# Editing an antibody Fv against a tick Iroquois-class homeobox protein

The target was the putative Iroquois-class homeobox protein IRX from Ixodes scapularis.

Target sequence: KRHERTTNTLKAWLYEHRKNPYPTKGEKIMLAIITKMTLTQVSTWFANARRRLKKENKMTWEPRNK

Starting Fv, with heavy (HC) and light (LC) chains each numbered sequentially: VH: QVQLVQSGAEVKKPGSSVKVSCKASGGSIGNLLISWVRQAPGQGLEWMGWIIRNFGAENYAQKFQGRVIITADESSNTAYMELNSLKSEDTAVYYCAKISFRYYIRRNRLDWIGTNIWGQGTMVTVSS VL: DIVLTQTPLSLPVSLGDQASISCRSSQSLLHSNGNTYLHWYLQKPGQSPKLLIYKVSNRASGVPDRFSGSGSGTDFTLKISRVEAEDLGVYFCSQEYIGTPFTFGAGTKLELK

Computed backbone of the complex, before any changes:
Amino acid sequence: KRHERTTNTLKAWLYEHRKNPYPTKGEKIMLAIITKMTLTQVSTWFANARRRLKKENKMTWEPRNK
Amino acid sequence: QVQLVQSGAEVKKPGSSVKVSCKASGGSIGNLLISWVRQAPGQGLEWMGWIIRNFGAENYAQKFQGRVIITADESSNTAYMELNSLKSEDTAVYYCAKISFRYYIRRNRLDWIGTNIWGQGTMVTVSS
Amino acid sequence: DIVLTQTPLSLPVSLGDQASISCRSSQSLLHSNGNTYLHWYLQKPGQSPKLLIYKVSNRASGVPDRFSGSGSGTDFTLKISRVEAEDLGVYFCSQEYIGTPFTFGAGTKLELK
Repeated sequence: KRHERTTNTLKAWLYEHRKNPYPTKGEKIMLAIITKMTLTQVSTWFANARRRLKKENKMTWEPRNK
Repeated sequence: QVQLVQSGAEVKKPGSSVKVSCKASGGSIGNLLISWVRQAPGQGLEWMGWIIRNFGAENYAQKFQGRVIITADESSNTAYMELNSLKSEDTAVYYCAKISFRYYIRRNRLDWIGTNIWGQGTMVTVSS
Repeated sequence: DIVLTQTPLSLPVSLGDQASISCRSSQSLLHSNGNTYLHWYLQKPGQSPKLLIYKVSNRASGVPDRFSGSGSGTDFTLKISRVEAEDLGVYFCSQEYIGTPFTFGAGTKLELK
């Protein structure tokens, strides 16, 4: 139930930002609060999700500027 | 209704350390975004850092990096700011404050309210 | 760090006057999420700061409607339509985006002529 909502929030963000799927520190903190996850958990989630998405979509991503 | 009550005034010698406490009521300290701001006599506000313990997140102003340690203890429901290697220019009133936000579940959005709850301040005087 | 410049630093008024305080940032405060985390505080002597306006134009709870905020990008204004005695004190603008260091303006002292 909670896990399902948190996963949907992170997936929606990833899809919306699929051209540059690298949340900034501020974005990760906000997502952590929304999903009730730690900052480390959010970071790990995105690292894993980007790997899966890269394998499936074969798209090239570039890091966001600071 | 979150309220923040700080420890009493302190007089310190240069080179020493101070640890100011900030006890919360009406909420769990680990879930609160607690910011520390200081104000030297007759001067403006200077941000030092914030913490939100249960989310594993913190941020420090570069000026204080290496000298300030901000922590929160859920068992006592208290946040702390420790400032080391004190100098006379560290003489100031130190405030803890809560940054507030509202989560809108249906919109899946975070709305930011700002720093709306402040402790009463703790005067720290550094003199030789 | 983002520098916030307030003008004027001192604003003498008579009760009933309209007052206007400016805050200018060294860079745009418009974030990619569409928000601008520019806030205004009032600090009376011997008291903690009190939030007046958050995110440019939203009044905090209990703040009278004679206070209004406006602006975008780098230029922001706080207005008081009719100054009352309880409005005297020092006004600070702040930018408080959680992903970067918070900064404050130097303050504007609203005082009687």

All structures and binding outcomes here were computed rather than measured.

## HC p.Ile52Val, HC p.Asn108Gln and LC p.Tyr97His

Together, these three edits appeared to impair predicted binding greatly. In the starting design, HC Ile52 grazed target Ile33, HC Asn108 hydrogen-bonded to target Thr9, and LC Tyr97 lay against target Gly26 and Met30. The mutant could not be placed reliably on the target, so its contacts were unknown and no single edit could be blamed. The starting design remained the running best.

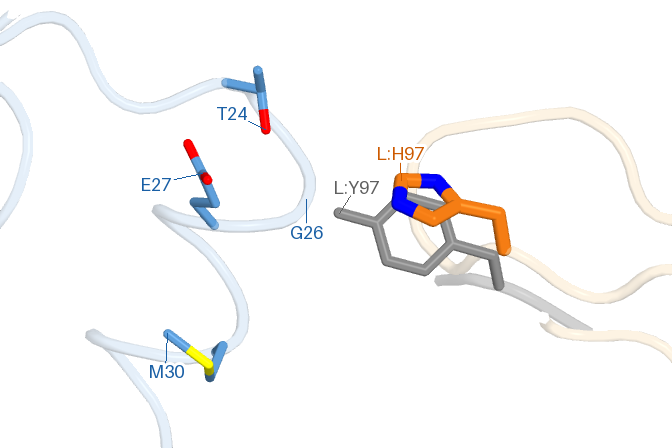
LC p.Tyr97His, with the old side chain in gray, the new one in orange, and target Thr24, Gly26, Glu27 and Met30 in blue. These views use one predicted model apiece and draw its polar contacts as dashes; the text counts only contacts that most of the models share.

## LC p.Tyr97Phe and LC p.Ile98Leu

The bottom line on this pair was poorer predicted binding. The original CDR-L3 residues together covered Gly26, Ile29 and Met30 on a target helix. Removing a hydroxyl and moving a methyl branch are conservative changes, yet the mutant gave no trustworthy pose from which to explain the loss. Neither edit was kept.

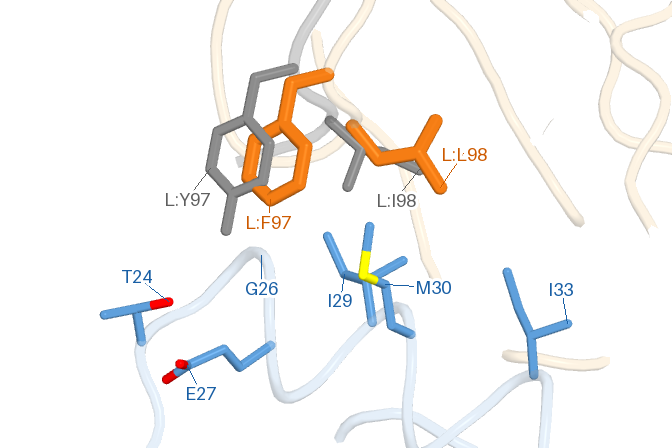
LC p.Tyr97Phe and LC p.Ile98Leu beside target Thr24, Gly26, Glu27, Ile29, Met30 and Ile33.

## HC p.Phe55Thr, HC p.Tyr103Ile and HC p.Asn108Thr

This mutant's modelled engagement with the target likely intensified. In CDR-H2, HC Thr55 gave up the ring's contacts with target Ile33 and Lys36 but kept Ala32 and a backbone hydrogen bond to Leu39. Nearby, HC Ala57 gained packing against target Ile29 and Leu39.

In CDR-H3, HC Ile103 reached target Ile33 as well as Ile34, while HC Thr108 touched target Thr9 without the earlier hydrogen bond. A better fit between aliphatic surfaces may have outweighed the losses. All three edits entered the running best.

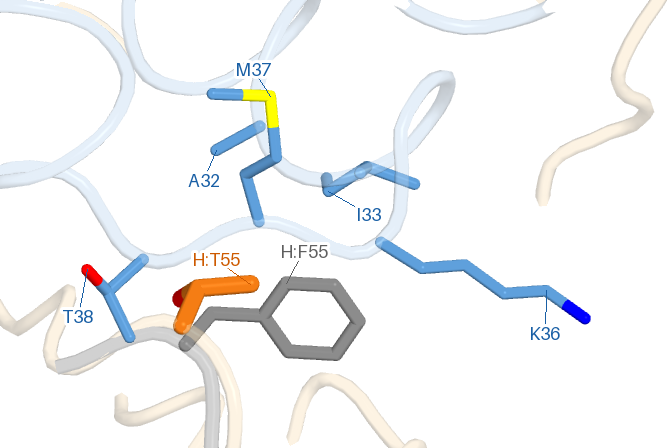
HC p.Phe55Thr beside target Ala32, Ile33, Lys36, Met37 and Thr38.

## HC p.Thr55Ile and HC p.Thr108Asn

For these two edits, the predicted outcome was a gain of affinity. HC Ile55 kept the contact with target Ala32 and the backbone bond to Leu39, and its larger, nonpolar side chain also reached Met37. The restored HC Asn108 hydrogen-bonded to the backbone of target Thr9. Elsewhere, LC Tyr37 met target Met30, and HC Ala57 lost target Ile29. Added packing, the hydrogen bond or both could have helped, and both edits were carried forward.

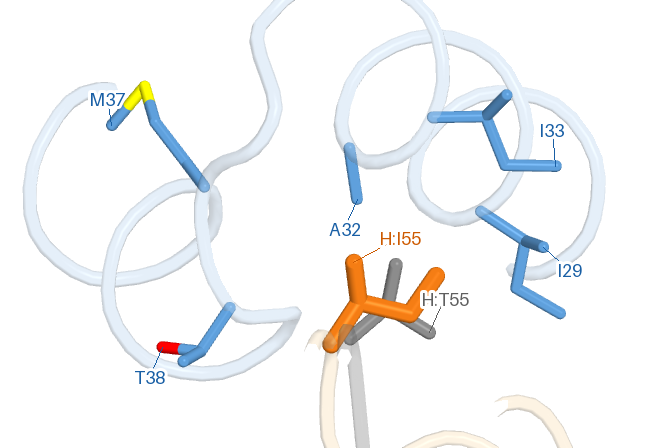
HC p.Thr55Ile with target Ile29, Ala32, Ile33, Met37 and Thr38.

## LC p.Ser32Leu and LC p.Ile98Val

In the computational screen, this pair was predicted to leave binding about unchanged. LC Ser32, in CDR-L1, had only brushed target Glu27, and leucine found no lasting partner. LC Val98, one carbon smaller than isoleucine, lost target Gly26 but held Ile29 and Met30, which may have been the more useful contacts. The running best stood.

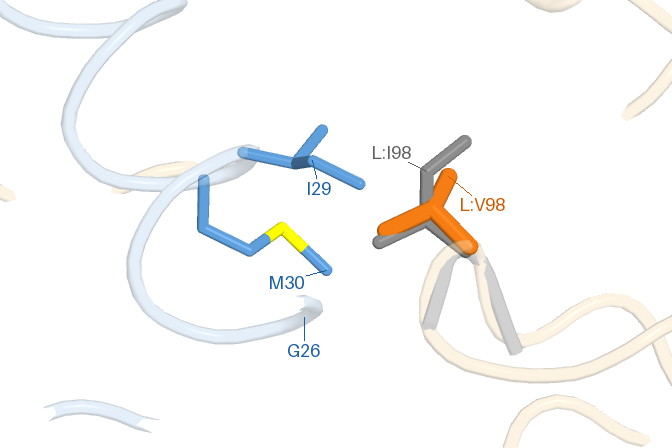
LC p.Ile98Val with target Gly26, Ile29 and Met30.

## HC p.Leu110His, LC p.Tyr37Thr and LC p.Gly99Arg

Carrying these edits, the binder was greatly impaired in predicted binding relative to the running best. HC Leu110 had rested on target Met30, Ile33 and Ile34, LC Tyr37 had touched target Met30, and LC Gly99 had skimmed target Lys25 and Gly26. A polar ring on a hydrophobic patch, or an arginine near a lysine, could have been costly, but no dependable pose emerged to support either idea. The edits were discarded.

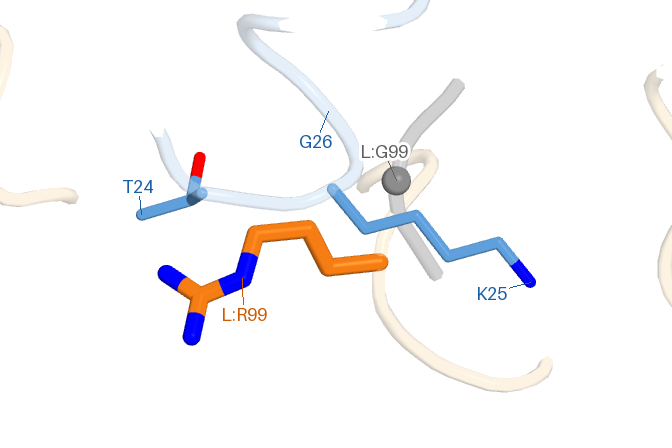
LC p.Gly99Arg beside target Thr24, Lys25 and Gly26.

## HC p.Ile103Trp and HC p.Leu110Ile

These CDR-H3 edits appeared to impair predicted binding severely. HC Trp103 kept target Ile34 but lost Ile33, whereas HC Ile110 retained all of leucine's partners. Farther away, HC Ile52, HC Ile55 and LC Tyr37 parted from target Ile33, Met37 and Met30, respectively. The bulky indole or the shifted branch may have disturbed how the Fv sat on the helix. Neither edit was retained.

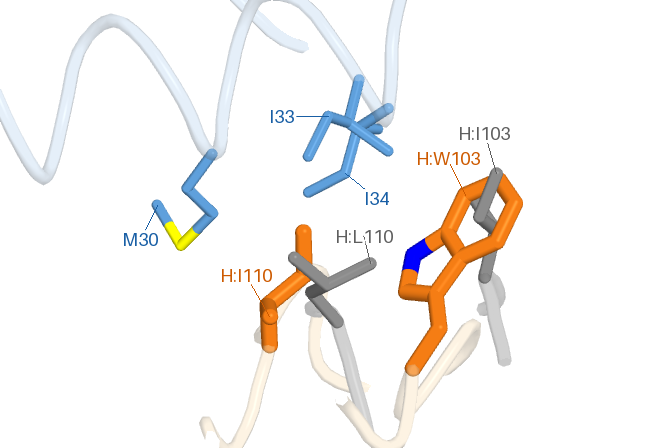
HC p.Leu110Ile and HC p.Ile103Trp with target Met30, Ile33 and Ile34.

## HC p.Ile103Leu and HC p.Leu110Ala

The verdict on this pair was poorer predicted binding. HC Leu103 touched target Ile34 but no longer Ile33. HC Ala110 only grazed target Ile34, where leucine had spanned Met30, Ile33 and Ile34. Both edits thus reduced coverage of the hydrophobic helix face, a plausible cause of the decline, and both were dropped.

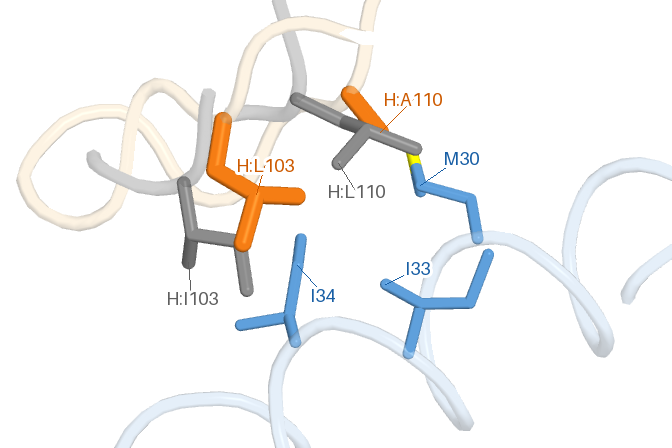
HC p.Leu110Ala and HC p.Ile103Leu with target Met30, Ile33 and Ile34.

## HC p.Trp50Phe and HC p.Leu110Phe

This mutant's modelled engagement likely faded sharply. HC Trp50, in CDR-H2, had packed against target Ile29, which the smaller phenyl ring scarcely reached. HC Phe110 held target Met30 and Ile33 but lost Ile34, and LC Tyr37 came away from target Met30. Both replacements were hydrophobic, suggesting that shape mattered too. The running best was unchanged.

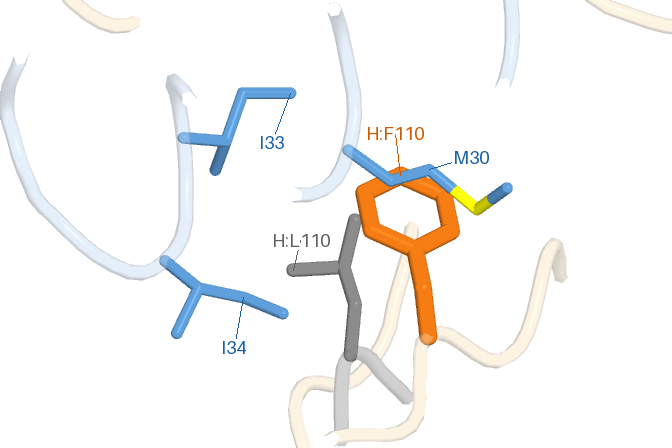
HC p.Leu110Phe beside target Met30, Ile33 and Ile34.

## HC p.Asn108Trp and HC p.Arg109Thr

The predicted outcome of these edits was a loss of affinity. HC Trp108 spread over target Thr9, Ala12, Trp13, Glu16, His17, Met30 and Leu31, hydrogen-bonding to Glu16 instead of Thr9. HC Thr109 brushed target Met30, where arginine had brushed Ile34.

Although HC Ile55 gained target Ile33, HC Leu110 lost target Ile34, and LC Tyr37 and LC Tyr97 lost target Met30 and Gly26, respectively. The broad new contact may have come at the expense of established packing. The pair was set aside.

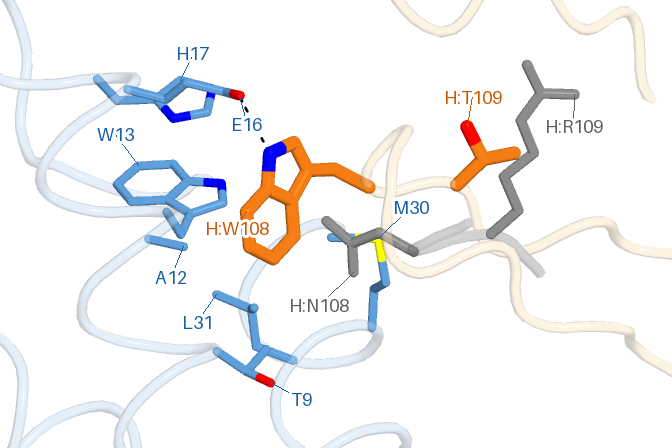
HC p.Asn108Trp and HC p.Arg109Thr, with the old binder laid onto the new pose, near target Thr9, Trp13, Glu16 and Met30.

## HC p.Ile99Tyr and HC p.Trp112Phe

In the screen, these CDR-H3 edits were predicted to strengthen binding. Neither residue at HC position 99 touched the target consistently, and HC Phe112 lay against target Met30 as tryptophan had. LC Tyr37 lost target Met30, and LC Tyr97 lost target Gly26. The contacts therefore did not explain the gain. This mutant became the running best.

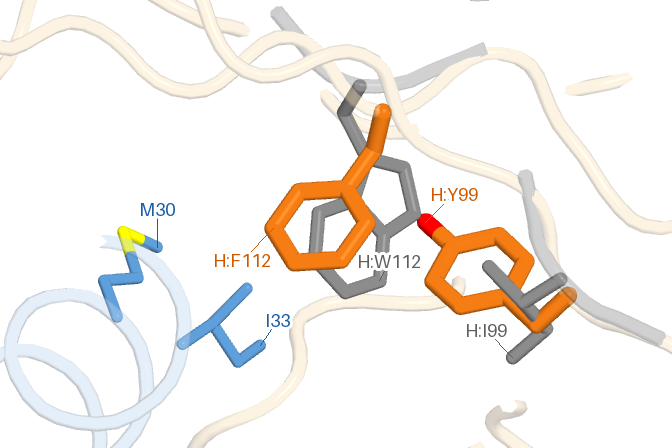
HC p.Trp112Phe and HC p.Ile99Tyr with target Met30 and Ile33.

## HC p.Ala57Arg and HC p.Phe101Tyr

With this pair, the binder was expected to bind less well than the running best. HC Arg57 still touched target Leu39 but brought a positive charge close to target Lys25. HC Tyr101 kept the ring's contact with target Ile33, while HC Ile55 traded target Met37 for Ile33. Charge repulsion was a plausible cause, though it was not isolated. Neither edit was kept.

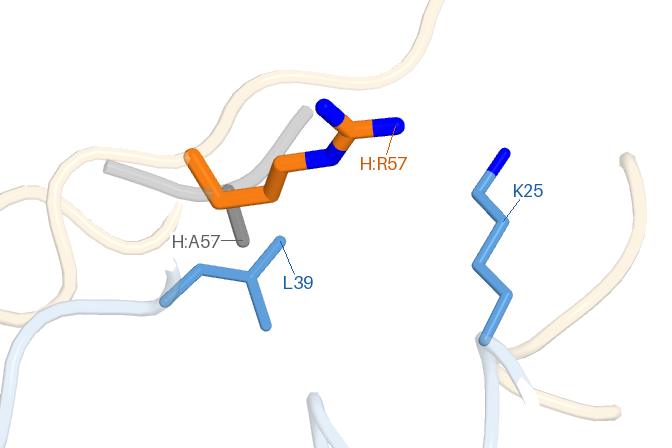
HC p.Ala57Arg beside target Lys25 and Leu39.

## HC p.Trp50Val, HC p.Ile52Tyr and HC p.Ile55Val

These CDR-H2 edits appeared to impair predicted binding. HC Val50 no longer reached target Ile29, and HC Tyr52 stayed on target Ile33. HC Val55 exchanged target Met37 for Ile33 while keeping Ala32 and the backbone bond. HC Asn59 gained a hydrogen bond to target Lys25 and LC Tyr97 regained target Gly26, but LC Ile98 lost target Met30. The lost hydrophobic packing may have outweighed the additions, and the running best stood.

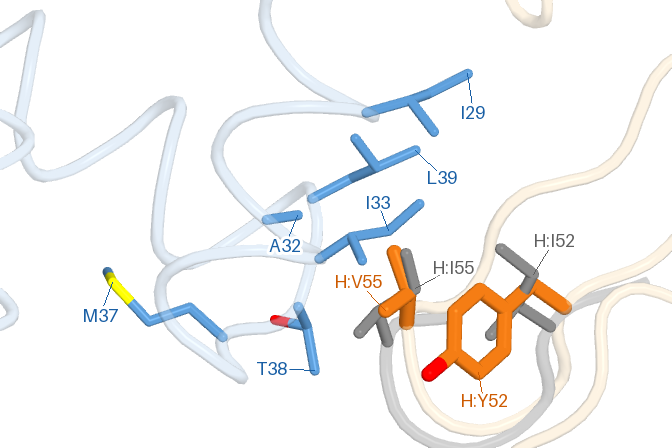
HC p.Ile55Val and HC p.Ile52Tyr with target Ile29, Ala32, Ile33, Met37, Thr38 and Leu39.

## HC p.Phe101Met, HC p.Asn108Gly and HC p.Leu110Val

On balance, these edits left predicted binding essentially unaffected. HC Met101 took over the contact with target Ile33, and HC Val110 still spanned target Met30, Ile33 and Ile34. HC Gly108 lost the hydrogen bond and merely skimmed target Thr9 and Ile34. With the nonpolar contacts preserved, that bond seemed dispensable. The edits were not carried forward.

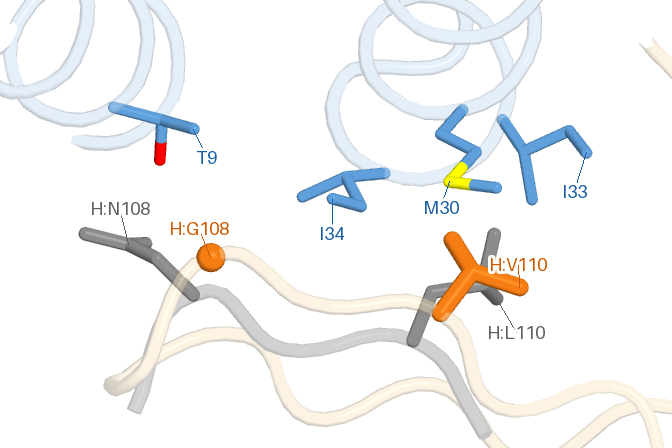
HC p.Leu110Val and HC p.Asn108Gly with target Thr9, Met30, Ile33 and Ile34.

## HC p.Ile103Val and HC p.Arg109Gly

This mutant's modelled engagement likely remained steady. In the running best, HC Ile103 leaned on target Ile33, and valine leaned on neighbouring Ile34 instead, perhaps an even exchange. HC Gly109 only grazed target Ile34, as arginine had, so little contact was at stake there. The running best was retained.

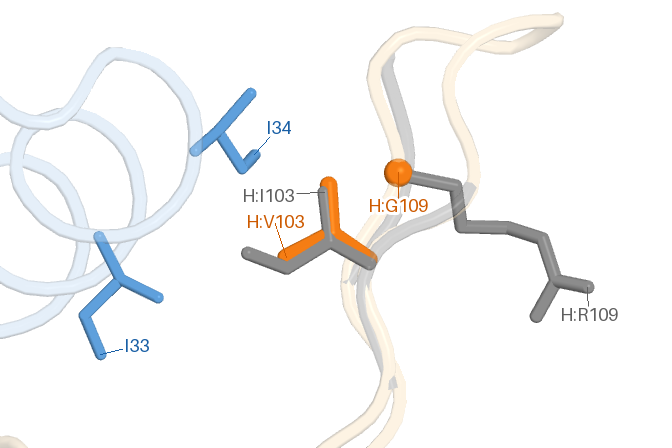
HC p.Ile103Val and HC p.Arg109Gly beside target Ile33 and Ile34.

## HC p.Ala57Lys and HC p.Leu110Tyr

For this pair, the predicted outcome was a large loss of affinity. HC Lys57 kept target Leu39 but sat near the like-charged target Lys25. HC Tyr110 held only target Met30, losing Ile33 and Ile34. LC Tyr97 and LC Ile98 both lost target Met30, and HC Ile55 shifted from target Met37 to Ile33. Repulsion and an ill-fitting ring may both have contributed, and the edits were rejected.

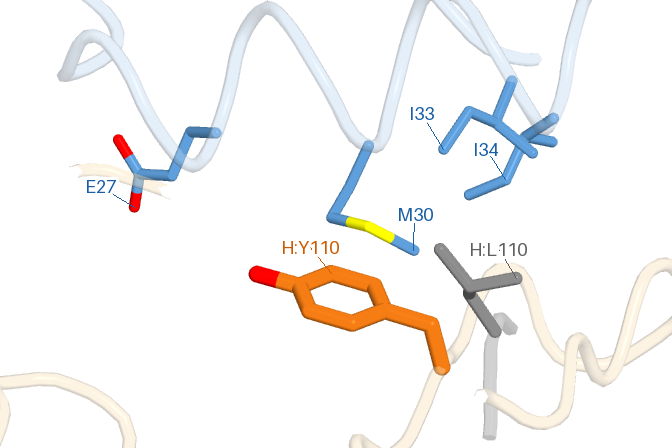
HC p.Leu110Tyr with target Glu27, Met30, Ile33 and Ile34.

## The final design and what the target favored

The overall best carried HC p.Phe55Ile, HC p.Ile99Tyr, HC p.Tyr103Ile and HC p.Trp112Phe. Its interface was modelled with confidence, and it was predicted to bind far better than the starting design.

Final Fv: VH: QVQLVQSGAEVKKPGSSVKVSCKASGGSIGNLLISWVRQAPGQGLEWMGWIIRNIGAENYAQKFQGRVIITADESSNTAYMELNSLKSEDTAVYYCAKYSFRIYIRRNRLDFIGTNIWGQGTMVTVSS VL: DIVLTQTPLSLPVSLGDQASISCRSSQSLLHSNGNTYLHWYLQKPGQSPKLLIYKVSNRASGVPDRFSGSGSGTDFTLKISRVEAEDLGVYFCSQEYIGTPFTFGAGTKLELK

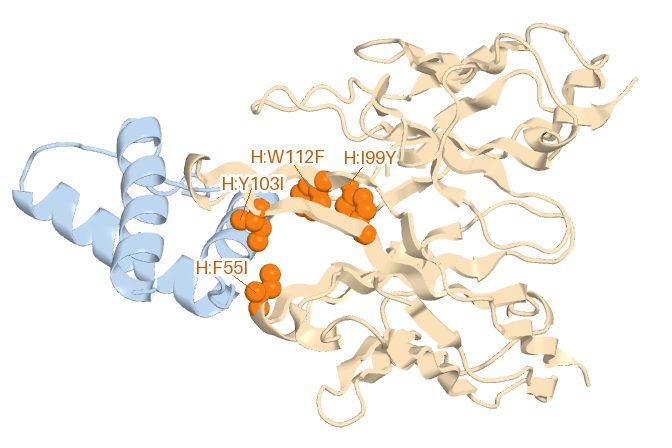
The whole final complex, with the target in pale blue, the binder in pale orange and side chains that differ from the start as orange spheres.

The predictions favored close nonpolar coverage of target Ile29, Met30, Ile33 and Ile34, although the grouped edits left each positional preference an inference. At the centre, HC position 110 suited leucine, with valine tolerated in one combination. HC position 103 suited isoleucine or valine, and HC position 101 phenylalanine or methionine. Around them, HC Trp50 covered target Ile29, HC Ile52 met target Ile33, and HC Phe112, LC Tyr97 and LC Ile98 gathered on target Met30.

At the adjoining target loop, the favored arrangement had HC Ile55 reaching target Met37, with its backbone bonded to target Leu39 and a small, neutral HC Ala57 nearby. HC Asn108 supplied an apparently optional hydrogen bond to target Thr9.

Predicted binding was poorer in mutants with a positive charge at HC position 57, a smaller residue at HC position 50, a ring or alanine at HC position 110, tryptophan at HC position 103 or 108, or a replacement for LC Tyr97. Even swaps between leucine and isoleucine occurred only in losing mutants, so the predictions favored preserving side-chain shape as well as hydrophobicity.